User: The target is a DUF2262 domain-containing protein from Bacillota: MLGVNDFIKNVEESDDRYICYNLGKDIRIFNYVIEDEELSNIEIYISSNVHLGSIINEIIRYIAWFNQCETELRTYYENELHEKVYDTWFDDIEVYNARFTFNSADDYGATISCGDQIIPDHTLEIDFEKEEVADIRLNG

The starting design is a 77-residue minibinder: GYPYTKEEEEIMNKHFELMRELAKLRREIEASDDGEELEELEREYEEVKEEYEEVKKKFHKVFKAEMKYERQQRKRQ

Backbone model:
């Protein structure tokens, strides 16, 4: 379980609007484990007006939701990209980068950059607004 | 855009090449109904996956550098 001490301030990426944190502990997004040097590709932006300790439980809950979002992601992917996903598709996703943004406990989202085996020539950029898929863009 | 070095471009190309090969083998495994053919395809899949895992580590470093470059370009705007 993530705790306050696992959030490491990234001074270079922080500014007067947002404080950026990286994580010092492994996490799982979709079914992809992010560990070691890959942790530097995970960025959590929190409004400078919001104290980390006051919303950390919401951040942890939101990150954990990404392990549980398979059905919603499958539905959006098939409807919008017009591709049929296979049984282990969610397990085969490789996460390259994730950016979480928390303006408040009630105003948050994420952008996840990843790749899959259905459209292997492209990077997928997936935008989430809270617990909903808002957009999937193909790059590459 | 990000000015890839020759080595970085080769890493990017190899990563996507291996992803395409895994996708092809997955489809062949799904279509196979011959036990001996299936065992060989699964062996090939695992071999390609091992190479993919090695290249993936390098790819993530290139991707990180690209993202940092793009963030710096936004700050200059």
């Amino acid at each position: 379980m993530l705790g306050v001490n696992d959030f490491i301030k990234n001074v270079e990426e922080s500014d007067d609007r947002y404080i950026c944190y990286n994580l010092g502990k492994d996490i799982r997004i979709f079914n992809y484990v992010i560990e070691d040097e890959e942790l530097s590709n995970i960025e959590i932006y929190i409004s400078s007006n919001v104290h980390l300790g006051s919303i950390i439980n919401e951040i942890i809950r939101y990150i954990a939701w990404f392990n549980q979002c398979e059905t919603e992601l499958r539905t959006y992917y098939e409807n919008e990209l017009h591709e049929k996903v296979y049984d282990t598709w969610f397990d085969d996703i490789e996460v390259y980068n994730a950016r979480f943004t928390f303006n408040s406990a009630d105003d948050y989202g994420a952008t996840i950059s990843c790749g899959d085996q259905i459209i292997p020539d492209h990077t997928l950029e997936i935008d989430f607004e809270k617990e909903e898929v808002a957009d999937i863009r193909l790059n590459g | 855009g990000y000015p890839y070095t020759k080595e970085e471009e080769e890493i990017m190309n190899k990563h996507f090449e291996l992803m395409r090969e895994l996708a092809k083998l997955r489809r062949e495994i799904e279509a196979s109904d011959d036990g001996e053919e299936l065992e060989e395809l699964e062996r090939e899949y695992e071999e390609v996956k091992e190479e993919y895992e090695e290249v993936k580590k390098k790819f993530h470093k290139v991707f990180k550098a690209e993202m940092k470059y793009e963030r710096q370009q936004r700050k200059r705007q």

Where do they meet?

Expert: Two binder helices cover a largely acidic site. Helix 1 lies along the target loop holding Asp116, Gln117, Pro120 and Asp121. Helix 2 crosses target strand residues Glu94 and Tyr96, reaching Glu38, Glu43 and Glu13. Every structure here, and every gain, loss or tie, is a computational estimate, not a measurement. Each mutant is compared with the incumbent, the best design so far.

User: What does p.Arg20Tyr/p.Arg26Tyr/p.Arg71His do to the binder?

Expert: It gives a large predicted loss, with no reliable pose. In the incumbent, Arg20 pairs with target Asp121, Arg26 hydrogen-bonds to target Gln117, and Arg71 pairs with target Glu13 and Glu43. Aromatic rings probably cannot replace those salt bridges, though no edit is isolated.

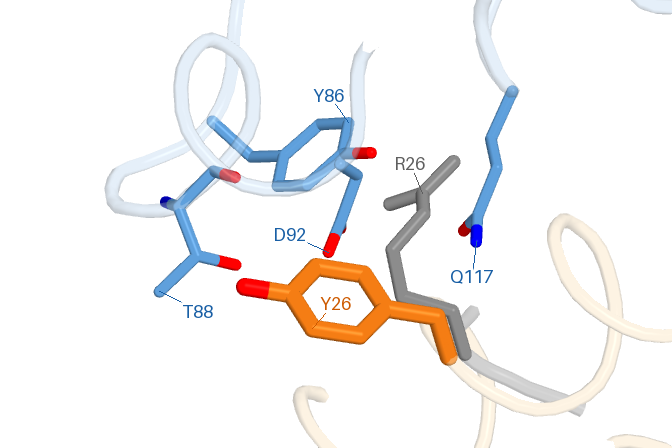
The p.Arg26Tyr edit overlaid on the incumbent's pose near target Tyr86 and Gln117, with the old side chain gray, the new orange and target residues blue. Throughout, dashed lines are the polar contacts of just the one model drawn; the text follows the consensus of the predictions, so the two can differ.

User: And p.Arg26Lys/p.Phe59Trp/p.His60Thr?

Expert: The calculation strongly disfavors it and leaves its placement uncertain. Binder Phe59 and His60 both rest on target Tyr96, and His60 hydrogen-bonds to target Glu94. Bulkier tryptophan beside shorter threonine may spoil that fit.

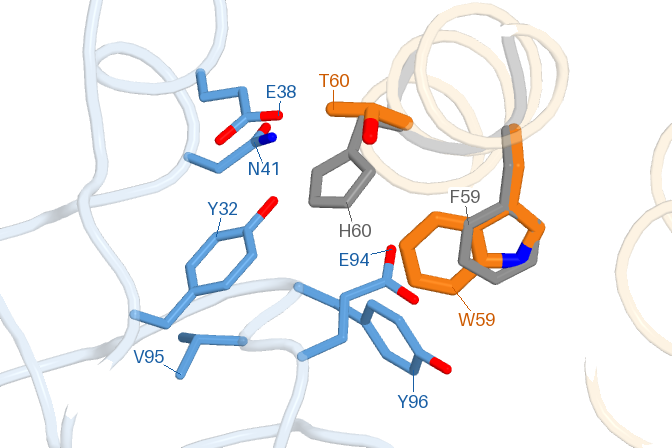
The p.His60Thr/p.Phe59Trp edits overlaid on the incumbent's pose near target Glu94 and Tyr96.

User: What about p.Leu22Arg/p.Ala23Val, in helix 1?

Expert: Expect a much weaker binder. Arg22, like leucine, only grazes target Gln117. Val23 keeps alanine's contact with Gln117 and adds target Pro120, while binder Arg20 loses Pro120 and Met19 loses target Asp116. The branched valine may nudge the helix off this loop.

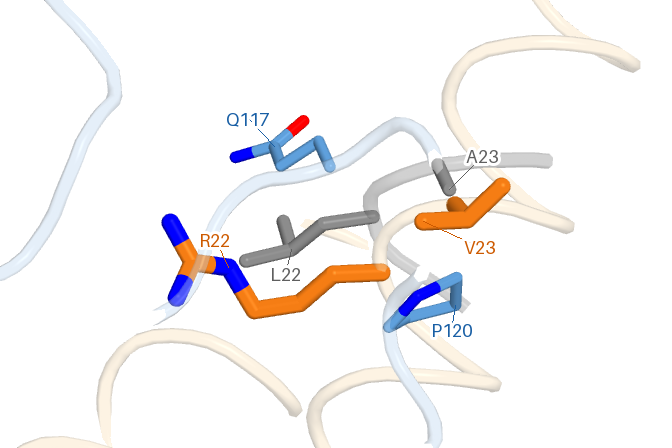
The p.Ala23Val/p.Leu22Arg edits beside target Gln117 and Pro120.

User: How does p.Leu22Asn/p.Arg26Thr/p.Phe59Val fare?

Expert: It is expected to hurt badly, and no dependable pose emerges. Threonine and valine are probably too short to replace Arg26 against target Tyr86 and Phe59 against target Tyr96.

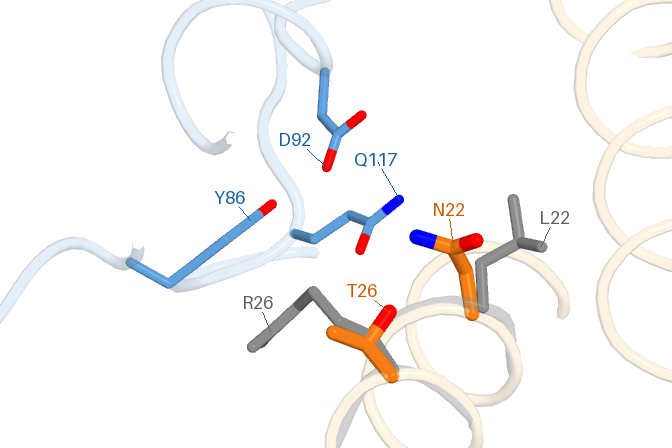
The p.Arg26Thr/p.Leu22Asn edits overlaid on the incumbent's pose near target Tyr86 and Gln117.

User: And p.Glu30Lys/p.His60Glu/p.Lys68Glu?

Expert: This is a predicted loss, in a different pose. Binder Glu60 leaves histidine's site by target Glu38 and Glu94 to pair with target Arg99, close to the like charges of target Glu13 and Glu43. Binder residue 68 switches from target Glu12 to Arg17, and Lys30 has no steady partner. Repulsion at the original acidic site may drive the move.

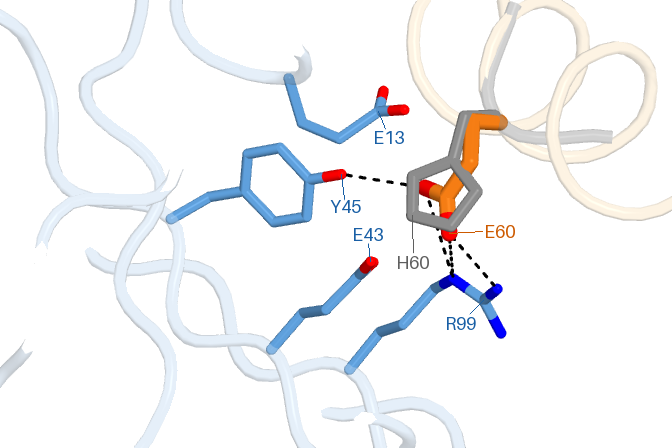
The p.His60Glu edit, with the old binder overlaid on the new pose, near target Glu13, Glu43 and Arg99.

User: What happens with p.Arg20Glu/p.Leu22Met/p.Lys64Ile?

Expert: A much weaker binder is expected, without a trustworthy pose. Glu20 would confront target Asp121 with a like charge, and Ile64 cannot make lysine's hydrogen bond to target Ser40.

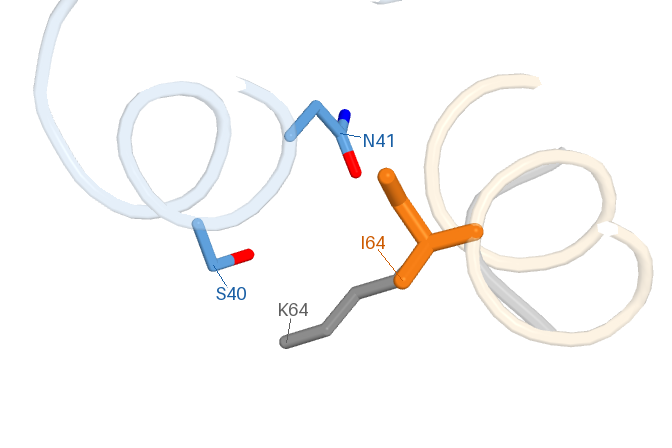
The p.Lys64Ile edit overlaid on the incumbent's pose near target Ser40 and Asn41.

User: And p.Ala23Lys/p.Glu30Ala/p.Arg71Lys?

Expert: The predicted loss is large. Lys23 trades alanine's contact with target Gln117 for Pro120 and the Ile118 backbone, while Ala30 gives up a faint touch on target Tyr86. Lys71 keeps target Glu43 but drops Glu13, and binder Lys68 loses target Glu12. Blame cannot be divided among them.

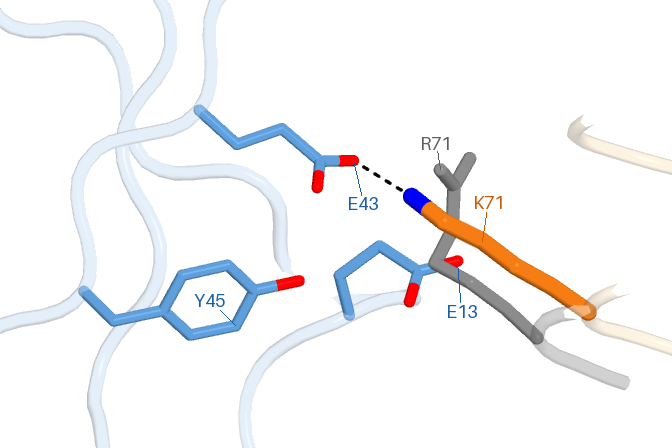
The p.Arg71Lys edit beside target Glu13 and Glu43.

User: What of p.Lys56Met/p.Phe63Leu/p.Arg71Lys, in helix 2?

Expert: It is heavily disfavored by the calculation, which cannot place it reliably. Met56 removes a positive charge beside target Glu94, and leucine may cover target Tyr96, Asn97 and Ser113 less well than the Phe63 ring.

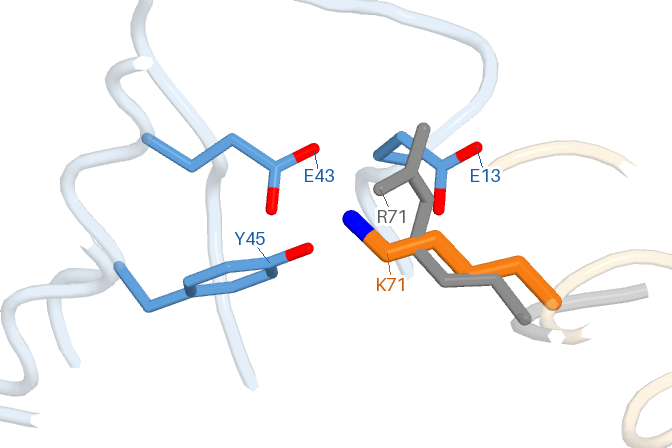
The p.Arg71Lys edit overlaid on the incumbent's pose near target Glu13 and Glu43.

User: And p.Tyr45Ile/p.His60Tyr?

Expert: The pair is expected to hurt greatly, leaving the pose unresolved. Ile45 lacks the hydroxyl that bonds to target Gln117, and tyrosine may crowd the space His60 fills among target Tyr32, Glu38 and Tyr96.

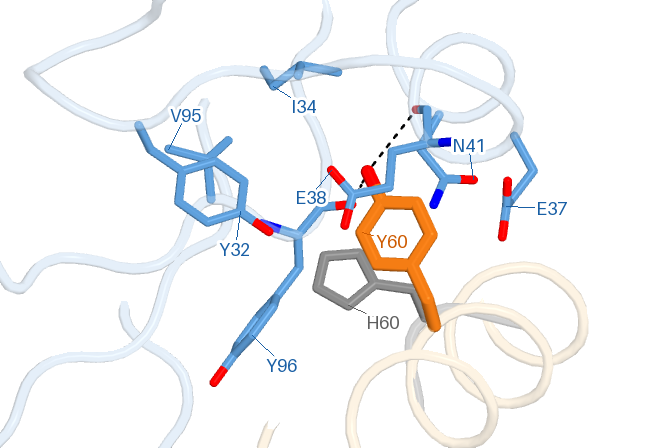
The p.His60Tyr edit among target Tyr32, Glu38 and Tyr96.

User: What does p.Lys57His/p.Lys68Leu do?

Expert: It brings a predicted gain and becomes the incumbent. His57 brushes target Glu38, where lysine had no steady contact. Leu68 gives up a salt bridge to target Glu12 and only skims Glu13. Binder Met67 now meets target Asn97, while Lys75 lets go of target Glu12 and Glu13. These contacts hardly explain the gain, but suggest those outlying bonds are dispensable.

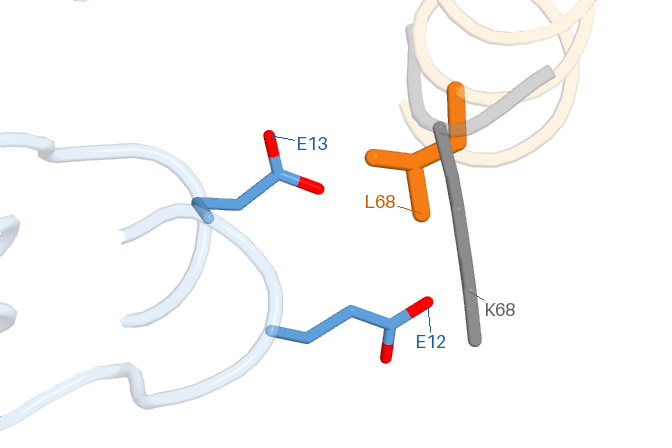
The p.Lys68Leu edit beside target Glu12 and Glu13.

User: And p.Phe16Val/p.Arg20Glu?

Expert: That is a steep predicted loss, with no credible pose. Binder Phe16 and Arg20 both lie against target Asp121. Shrinking one and reversing the other's charge plausibly undoes their hold on the loop.

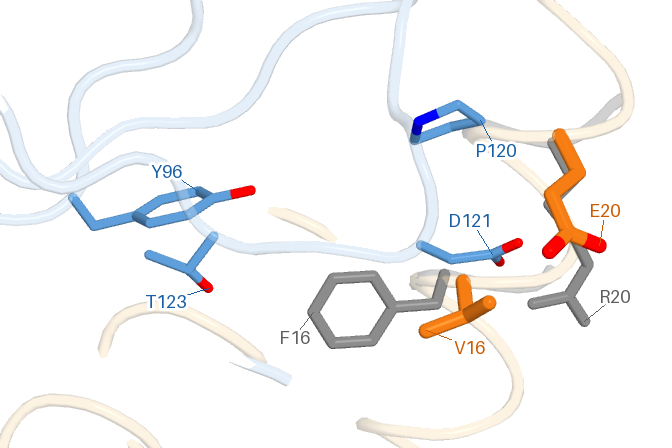
The p.Phe16Val/p.Arg20Glu edits overlaid on the incumbent's pose near target Pro120 and Asp121.

User: How about p.His60Lys/p.Arg71Glu?

Expert: The calculation favors it, so both edits carry forward. Lys60 stays on target Tyr96, gives up histidine's bond to Glu94, pairs with Glu38, and hydrogen-bonds to Tyr32 and the Val95 backbone. A flexible amine seems suited to these oxygens. Arg71 paired with target Glu13 and Glu43 but sat near target Arg99; Glu71 turns that repulsion into a salt bridge, despite nearby Glu13. Either edit could carry the gain.

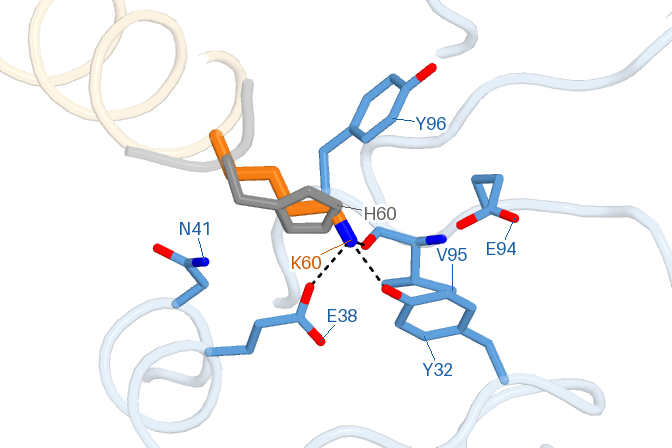
The p.His60Lys edit among target Tyr32, Glu38, Val95 and Tyr96.

User: And p.Phe16Met/p.Glu30Asp?

Expert: It is expected to be a far weaker binder. Phe16 spans target Asp121, His122 and Thr123, whereas methionine just reaches Asp121. Shorter Asp30 nearly loses target Tyr86. Both edits thin the packing, a likely cause.

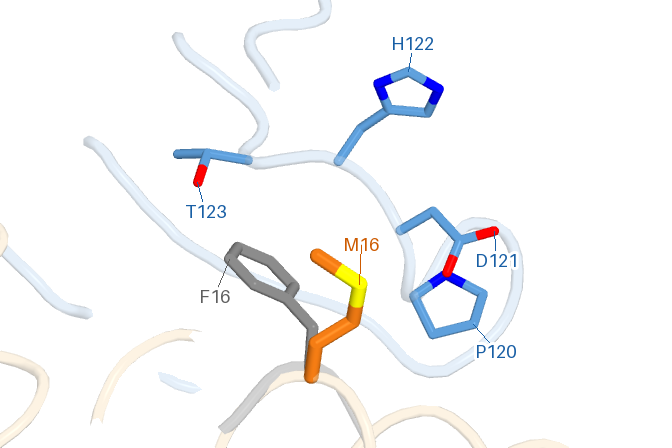
The p.Phe16Met edit beside target Asp121, His122 and Thr123.

User: What about p.Phe16Glu/p.Phe63His?

Expert: A large loss is predicted. Glu16 sets a negative charge against target Asp121. His63 keeps target Tyr96 and hydrogen-bonds to Asn97, but loses phenylalanine's contacts with Ser113 and Thr123. The new bond apparently cannot offset the repulsion and lost packing.

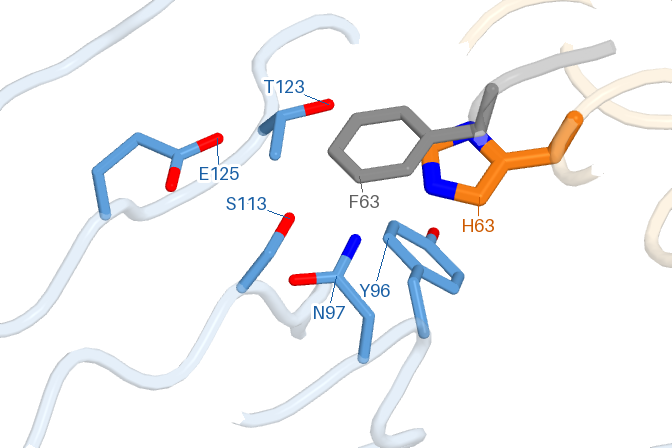
The p.Phe63His edit beside target Tyr96, Asn97, Ser113 and Thr123.

User: And p.Phe16Leu/p.Ala23Met/p.Lys56Met?

Expert: These are expected to hurt severely, and the pose becomes unreliable. Leu16 lacks the broad ring, Met23 adds bulk where alanine meets target Gln117 and Pro120, and Met56 cannot make lysine's hydrogen bond to target Tyr32.

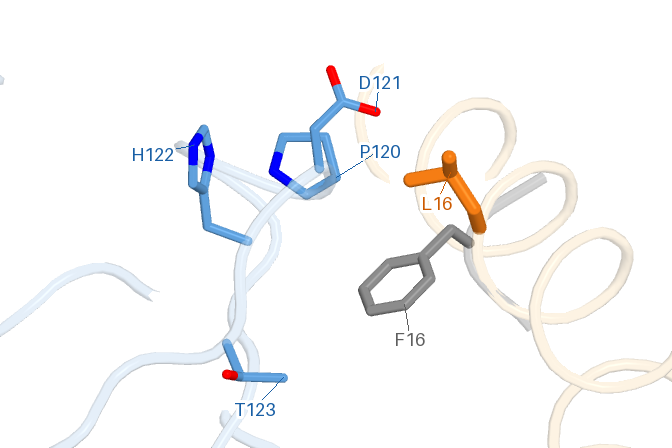
The p.Phe16Leu edit overlaid on the incumbent's pose near target Asp121, His122 and Thr123.

User: What does p.Lys60His/p.Lys75Arg give?

Expert: A large predicted loss. His60 keeps target Tyr96, but lysine's salt bridge to Glu38 becomes a hydrogen bond, and the bonds to Tyr32 and Val95 vanish. Arg75, previously an unpartnered lysine, grazes target Glu13. The lost bonds may contribute, but the edits are not separated.

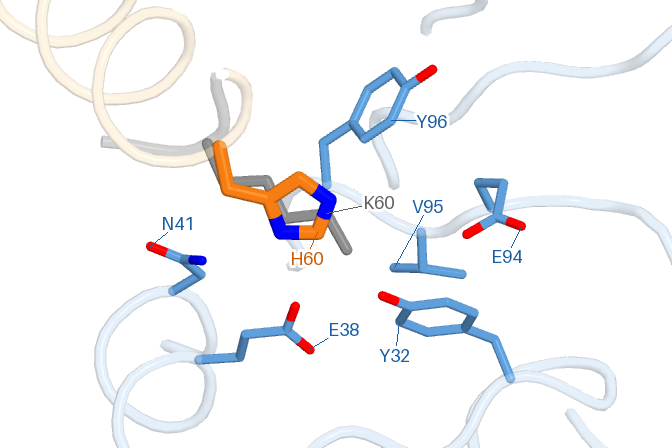
The p.Lys60His edit among target Tyr32, Glu38, Val95 and Tyr96.

User: And p.Glu46Asp/p.Tyr52Lys/p.Val55Ile?

Expert: This mutant is expected to be a stronger binder and takes over as incumbent. Tyr52 leaned on target Glu94; Lys52 forms a salt bridge with it. Binder Lys60 also pairs with Glu94, as Lys49 lets go and Glu53 no longer sits close to it. Binder Lys56 moves from target Tyr32 to Glu38. Better charge matching is a plausible reason, though positions 46 and 55, without steady target contacts before or after, could help indirectly.

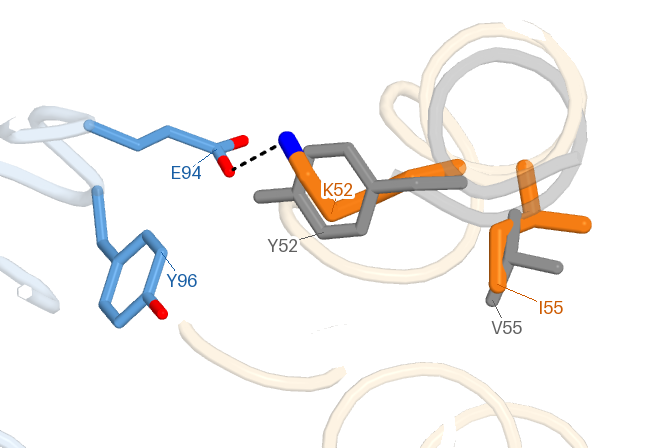
The p.Tyr52Lys/p.Val55Ile edits near target Glu94 and Tyr96.

User: What about p.Glu9Arg/p.Lys60His?

Expert: The prediction is essentially unchanged, so the incumbent stays. Binder position 9 has no steady target contact either way. His60 loses lysine's salt bridges to target Glu38 and Glu94, but hydrogen-bonds to Glu94 and nestles against Tyr32, Glu38 and Tyr96. Binder His57 gains a bond to Glu38 as Lys56 loses its own. Lys60 thus looks replaceable here, so histidine alone may not explain the p.Lys60His/p.Lys75Arg result.

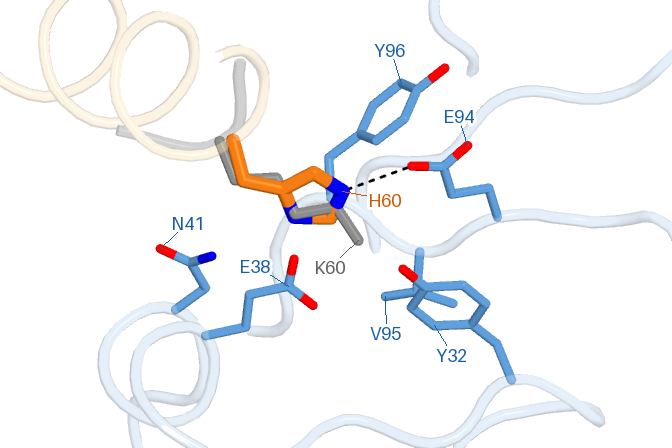
The p.Lys60His edit among target Tyr32, Glu38, Glu94 and Tyr96.

User: Which design is best overall?

Expert: The one carrying p.Glu46Asp/p.Tyr52Lys/p.Val55Ile/p.Lys57His/p.His60Lys/p.Lys68Leu/p.Arg71Glu. It shows a large predicted gain over the start, with a confidently modelled interface.

Its sequence is: GYPYTKEEEEIMNKHFELMRELAKLRREIEASDDGEELEELEREYDEVKEEKEEIKHKFKKVFKAEMLYEEQQRKRQ

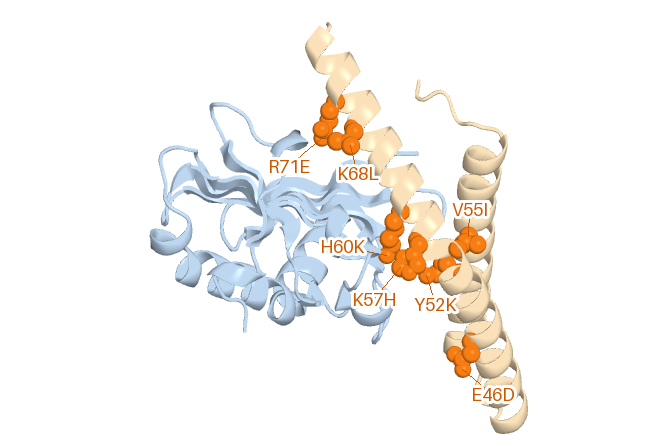
The final complex, target pale blue and binder pale orange, with side chains that differ from the start as orange spheres.

User: What does this target want from a binder?

Expert: The predictions favor charges matched to local partners around an aromatic center, though every mutant combines edits, so each preference is an inference.

On binder helix 2, they favor lysines at 52, 56 and 60 facing target Glu94 and Glu38, with histidine tolerated at 60 in some backgrounds. Phe59 and Phe63 cover target Tyr96, and Tyr45 hydrogen-bonds to target Asp92 and Gln117. Farther along, binder Lys64 pairs with target Glu43 and Glu71 with target Arg99, while the salt bridge from position 68 appears expendable.

On helix 1, they favor Phe16 and Arg20 against target Asp121, a small Ala23 against target Gln117 and Pro120, and a long Arg26 reaching target Tyr86 and Asp92.

They disfavor mutants that put acids at binder positions 16, 20 or 60, enlarge Ala23, or replace Arg26 or the phenylalanines at 16, 59 and 63, even with similar side chains.